Interface replacements in a minibinder against terrelysin

An exposed phenylalanine lies on a strand of terrelysin, a protein from Aspergillus terreus, and the first helix of a 63-residue minibinder rests across it. All structures and binding effects described here come from computation, not experiment.

Target sequence: MDDSQWVSIHIRDRLAQGNITIRESFLYEGQFHSPEDEKKALTEDDIDQLIIPSEGIGEVCARGRRGSEGWMDLFDGEKKICELHWDNRTKRPSNEFEVIDGDKDYKIECSGWSPQAGPLGHVFIDISAAKKKAAAAAAAK

Starting binder: MSDKKNIFDEFGTFLSDDPEKNSELFDKLAEIYKEYLAAGKTEESEKEMEKKRKELYKKYREQ

This is the structural model for those sequences.
Amino acid sequence: MDDSQWVSIHIRDRLAQGNITIRESFLYEGQFHSPEDEKKALTEDDIDQLIIPSEGIGEVCARGRRGSEGWMDLFDGEKKICELHWDNRTKRPSNEFEVIDGDKDYKIECSGWSPQAGPLGHVFIDISAAKKKAAAAAAAK
Amino acid sequence: MSDKKNIFDEFGTFLSDDPEKNSELFDKLAEIYKEYLAAGKTEESEKEMEKKRKELYKKYREQ
């Protein structure tokens, strides 16, 4: 119908060191766009250039006439943190947002979004070190 | 020297020299979204939320 279905994914980097980057971003449905101008399309390559430094925040936005369904991988250097998958297509009775294959060295908290029909909305993801990673980082010195 | 730095804004990343401002923005966005959910995700509440979100980003961009 129209672009009333959208998602805005906010990623807060709470790691003591290191940048969070995005790799292999992909939309099965919909279009990435600028957080400040929904008419400014962004490519998968644009999304894969995001760098979220420690204590920084990144935002990935997508929308579409039939909603959006997408995927992206989050990385800490060369180490994968997790995979994100969302499904906000208009034909579905509810929204889905999933954190997939999260690495045990990270604490990944996902909140804010709603399965209720309508836009997937704002998703808030906090990424920090798990207790085991904090100990492993100390040992790696 | 240490000017306000918003170097990642054009790619959807917001970063300033003040980590507390970054966290404030994150928390305020979450609060604005909670209001939208409480209103039932209606078209009117979405427009109100979008207005608040854009004003908030503009405020932090201009700092």

That phenylalanine is target Phe124. Target residues are labelled as such throughout, and all others belong to the binder. Each candidate derives from, and is compared with, the reference: the best design so far, initially the starting binder.

(1) What Phe8Tyr and Glu50Phe do together is reduce predicted binding. Neither loop residue Phe8 nor helix 2 residue Glu50 touches the target consistently, and the candidate cannot be placed reliably, so contacts offer no explanation. The reference stands.

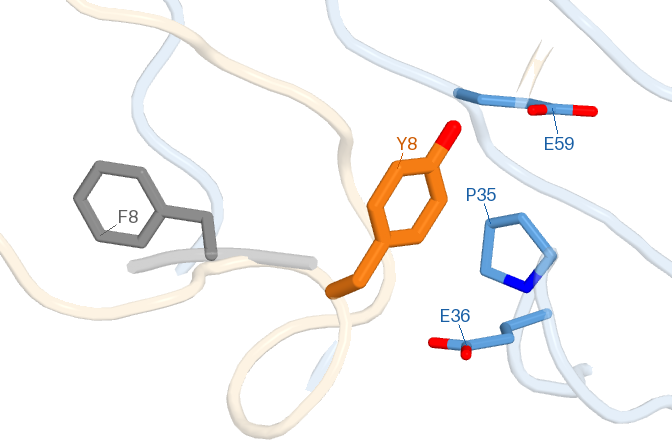
Phe8Tyr near target Pro35, Glu36 and Glu59, with the old binder overlaid on the new pose (old side chain gray, new orange, target residues blue). Throughout, dashed lines are the polar contacts of just the one model drawn; the description keeps to bonds found in a majority of the models.

(2) The binder with Arg61Asn should bind more avidly than the reference. Arg61, in helix 2, forms a salt bridge with target Glu36, whereas Asn61 makes no lasting contact. The Ile7 backbone now hydrogen-bonds to that glutamate, and Phe8 settles against target Pro35 and Glu36. Removing the arginine may free this patch for the binder's N-terminal loop. This candidate becomes the reference.

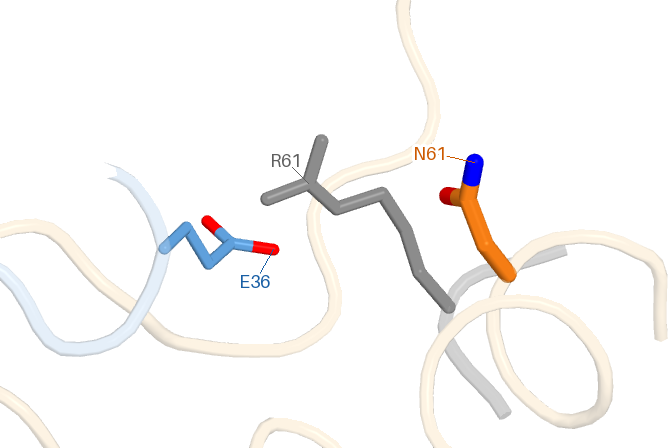
Arg61Asn with target Glu36.

(3) Here Tyr33Asn is examined, and predicted binding is enhanced. The helix 1 tyrosine lies against target Gly112, Trp113, Gly121 and His122 and hydrogen-bonds to the backbone of target Leu120. Asparagine instead bonds to the backbone of target Gly112 and His122 and touches target Phe124. A compact amide probably suits this exposed backbone better than a bulky ring. The replacement is carried forward.

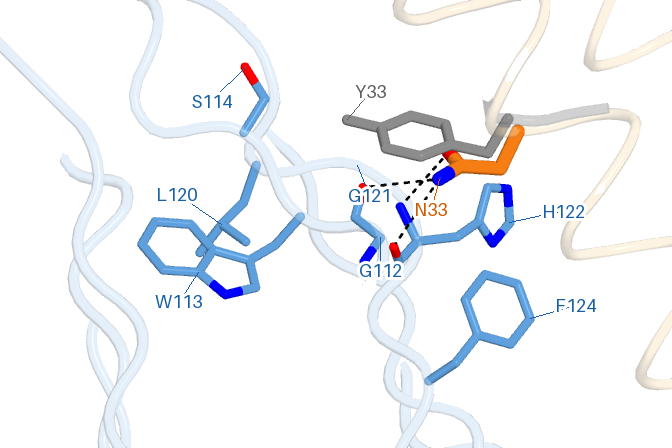
Tyr33Asn among target Gly112, Leu120, His122 and Phe124.

(4) Taken on its own, Pro19Asn appears binding-neutral in the prediction. Both residues rest against target Glu55 from helix 1, suggesting that this contact does not require the proline ring. The reference is unchanged.

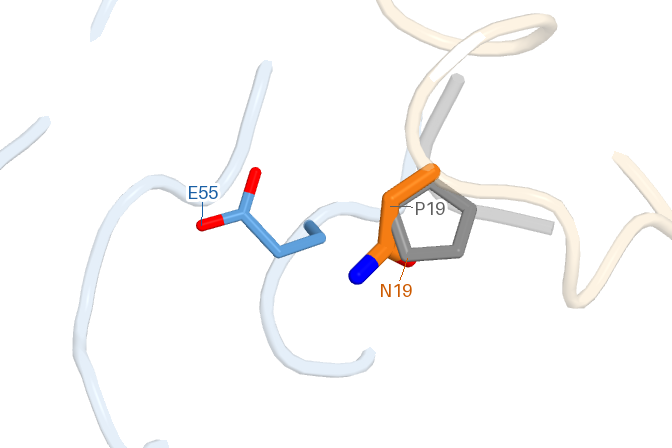
Pro19Asn beside target Glu55.

(5) Thr13Val and Lys28Glu together leave predicted binding essentially as it was. Loop position 13 trades a hydrogen bond to the backbone of target Ile51 for nonpolar contact with target Leu50, possibly an even exchange. Position 28, in helix 1, has no regular partner with either charge. Neither replacement is kept.

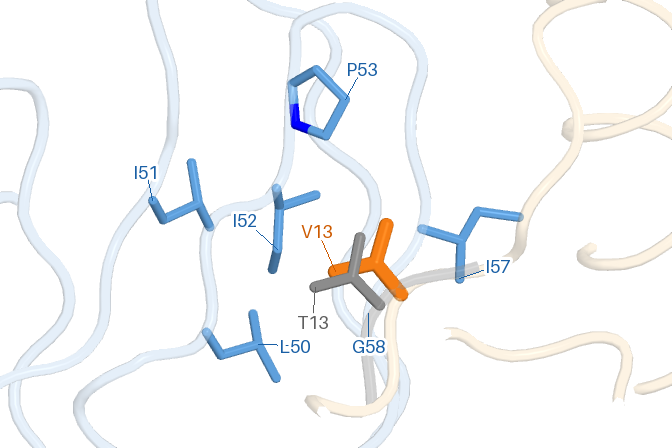
Thr13Val near target Leu50 and Ile51.

(6) With Phe14Ile and Glu46Leu, the binder is expected to bind more avidly than the reference. Loop residue Ile14 preserves the backbone pairing with target Ile57 and adds contact with target Gly56. In helix 2, Glu46 hydrogen-bonds to target Trp6, whereas Leu46 meets target Pro119, a suitable nonpolar partner, and Glu50 now lies against the tryptophan. Neither replacement can be credited separately, and both enter the reference.

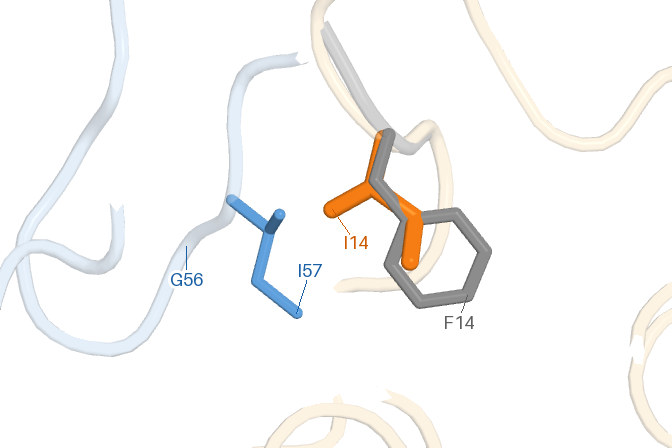
Phe14Ile alongside target Gly56 and Ile57.

(7) Here Phe8Trp and Lys41Arg are examined, and modelled binding is greatly diminished. Trp8 still touches target Glu36 but lacks the phenylalanine's backbone bond to it and its contacts with target Pro35 and Glu59. Between the helices, Lys41 bonds to the backbone of target Gln116 and Pro119, while Arg41 also reaches target Ser114 and Ala117. The larger ring may fit poorly, although the arginine could contribute. Both are discarded.

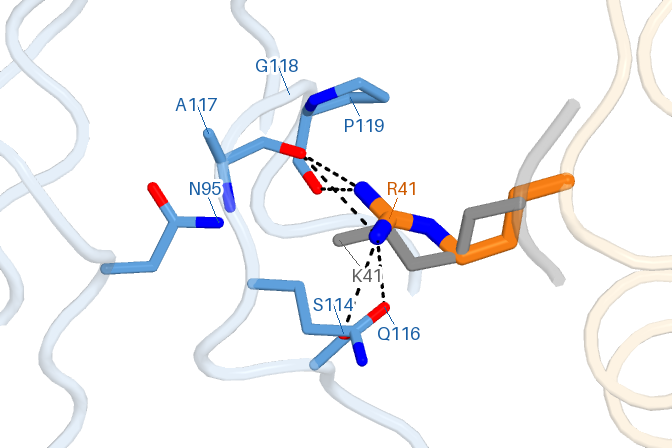
Lys41Arg with target Ser114, Gln116, Ala117 and Pro119.

(8) By itself, Tyr57Arg is predicted to disfavor binding strongly. The helix 2 tyrosine hydrogen-bonds to target Glu59. Arginine forms salt bridges with target Glu36 and Glu59 and bonds to the backbone of target Pro35, but the binder shifts, and Asn6, Ile7 and Phe8 lose contacts with that patch. As with Arg61, an arginine seems to compete with the N-terminal loop. Tyr57 stays.

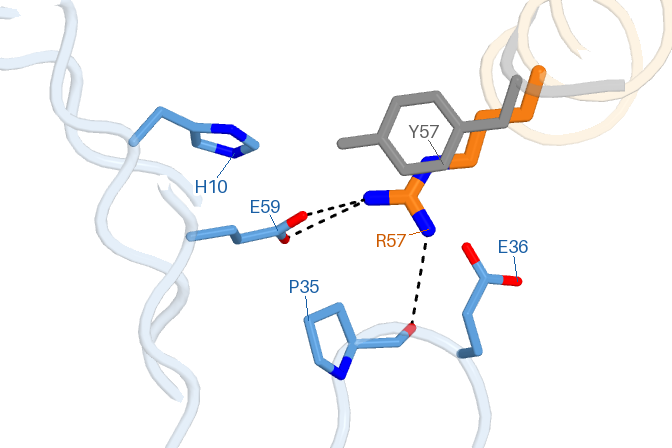
Tyr57Arg near target Pro35, Glu36 and Glu59.

(9) What Lys41Thr and Met49Ser do is sharply reduce computed binding. Lys41 holds the backbone of target Gln116 and Pro119, and Met49, in helix 2, covers target Trp6 and His122. Neither shorter side chain maintains a target contact, plausibly for lack of reach. Their effects are not separated, and the reference stands.

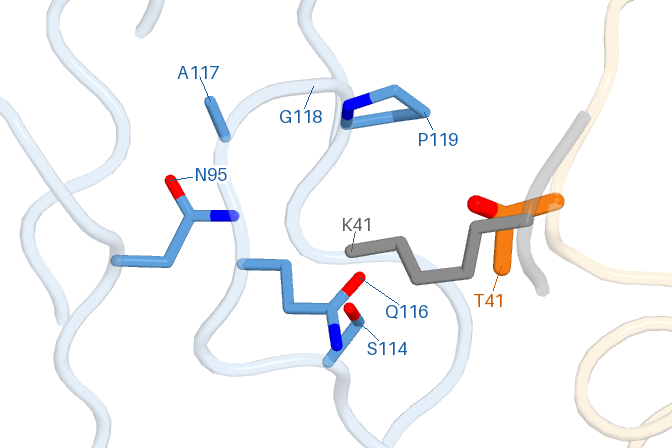
Lys41Thr with target Gln116 and Pro119.

(10) The binder with Phe11Asp and Ala30Met is predicted to bind far less avidly than the reference. Loop residue Phe11 lies against target Asp46, Gln49 and Leu50. Aspartate instead hydrogen-bonds to target Ser34 and pairs with target Lys40, and the loop's contacts rearrange. Met30, in helix 1, touches target Phe124 as alanine does. Either the lost aromatic anchor or crowding by methionine could be responsible. Neither replacement is retained.

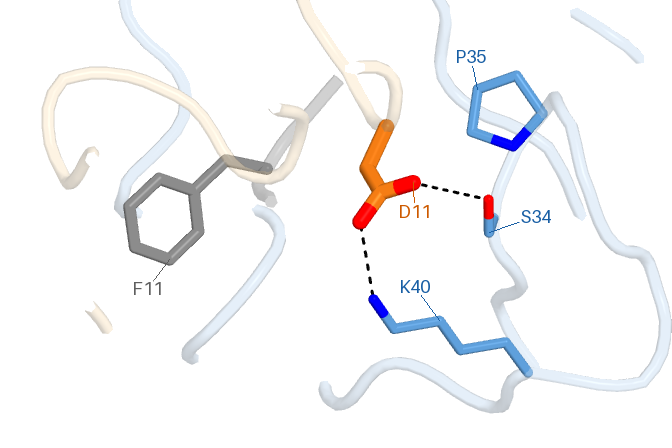
Phe11Asp near target Ser34, Pro35 and Lys40, with the old binder overlaid on the new pose.

(11) Here the reversion Asn33Tyr is examined, and predicted binding falls steeply. Tyrosine regains its bond to the backbone of target Leu120 and touches a broader surface, but the asparagine's bond to target Gly112 disappears, as does the contact of Leu37 with that glycine. This supports the inference from candidate 3, and Asn33 remains.

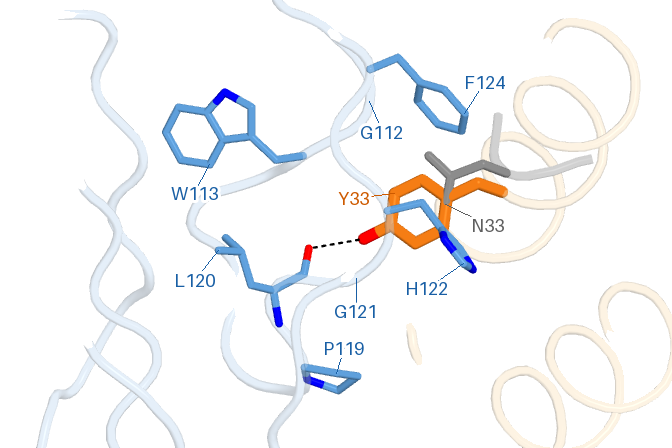
Asn33Tyr among target Gly112, Leu120, His122 and Phe124.

(12) Taken alone, Thr13Ile appears strongly unfavorable for modelled binding. Isoleucine exchanges the hydrogen bond to target Ile51 for nonpolar contact with target Leu50 and Ile51, while Ile7 and Phe8 lose their backbone bonds to target Glu36. Valine also lacks the hydroxyl yet is tolerated in candidate 5, so the extra bulk may be what disturbs the loop. Thr13 is kept.

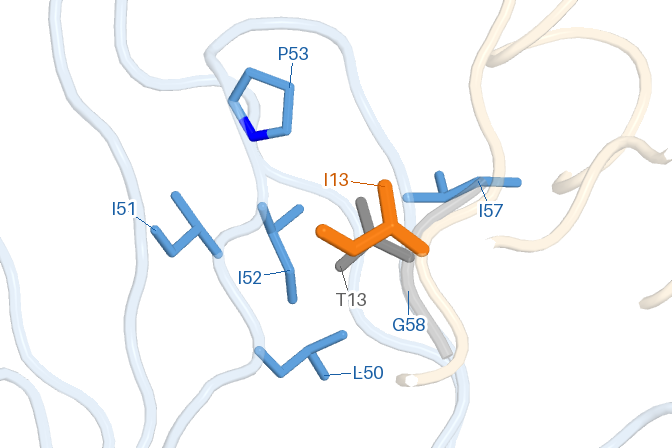
Thr13Ile near target Leu50 and Ile51.

(13) Phe8His and Lys41Thr basically leave predicted binding as it was. Histidine preserves the phenylalanine's contacts and adds hydrogen bonds to target Glu36 and Glu59. Thr41 loses the bond to target Pro119 but here bonds to target Gln116. Gains may offset losses, or Lys41 may be dispensable, which would implicate Met49Ser in candidate 9. The reference is unchanged.

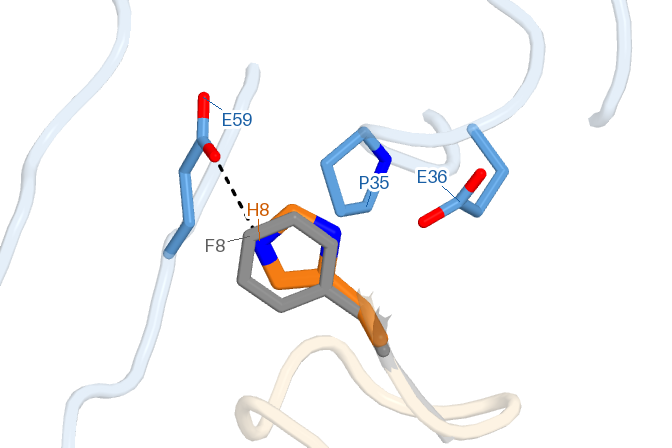
Phe8His with target Pro35, Glu36 and Glu59.

(14) The binder with Asn22Ala is expected to bind less avidly than the reference. Alanine, in helix 1, still touches target Ile57 but cannot supply the amide's hydrogen bond to the backbone of target Glu55. That loss probably contributes, and the Ile7 and Phe8 bonds to target Glu36 also vanish. Asn22 is retained.

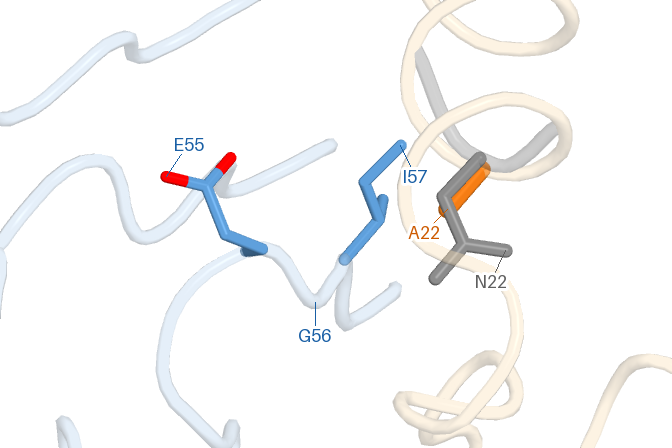
Asn22Ala beside target Glu55, Gly56 and Ile57.

The best design overall is candidate 6, which carries Phe14Ile, Tyr33Asn, Glu46Leu and Arg61Asn. It is predicted to bind far better than the starting binder, with a confidently modelled interface.

Final binder: MSDKKNIFDEFGTILSDDPEKNSELFDKLAEINKEYLAAGKTEESLKEMEKKRKELYKKYNEQ

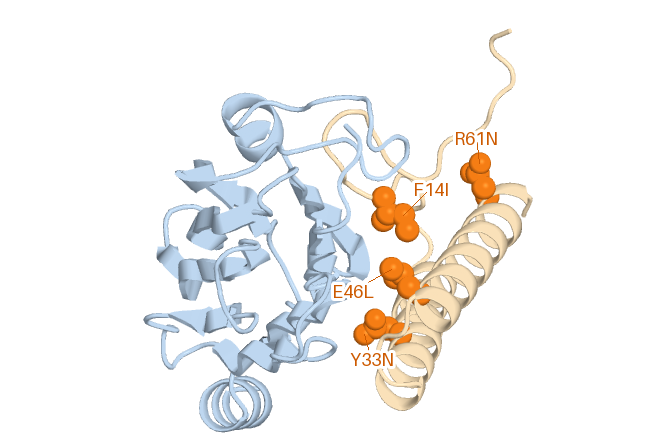
The whole final complex, with the target pale blue, the binder pale orange and side chains that differ from the start as orange spheres.

The predictions favor a binder whose N-terminal loop pairs its backbone with target Glu59 and Ile57 through Gly12 and Ile14, while nonpolar Phe26, Leu29 and Ala30 cover target Phe124 and Asp27 pairs with target Arg12. They favor small amides at positions 22 and 33, which bond to target backbone. The loop appears to suit a modest ring at position 8, an aromatic residue at 11 and a small side chain at 13. Nonpolar Leu46 against target Pro119 and Met49 against target Trp6 and His122 complete the interface, although the evidence for positions 8, 11, 14, 46 and 49 comes only from paired replacements. The predictions disfavor tyrosine at 33, isoleucine at 13 and arginine at 57 or 61, where a salt bridge to target Glu36 seems to cost the loop its hold.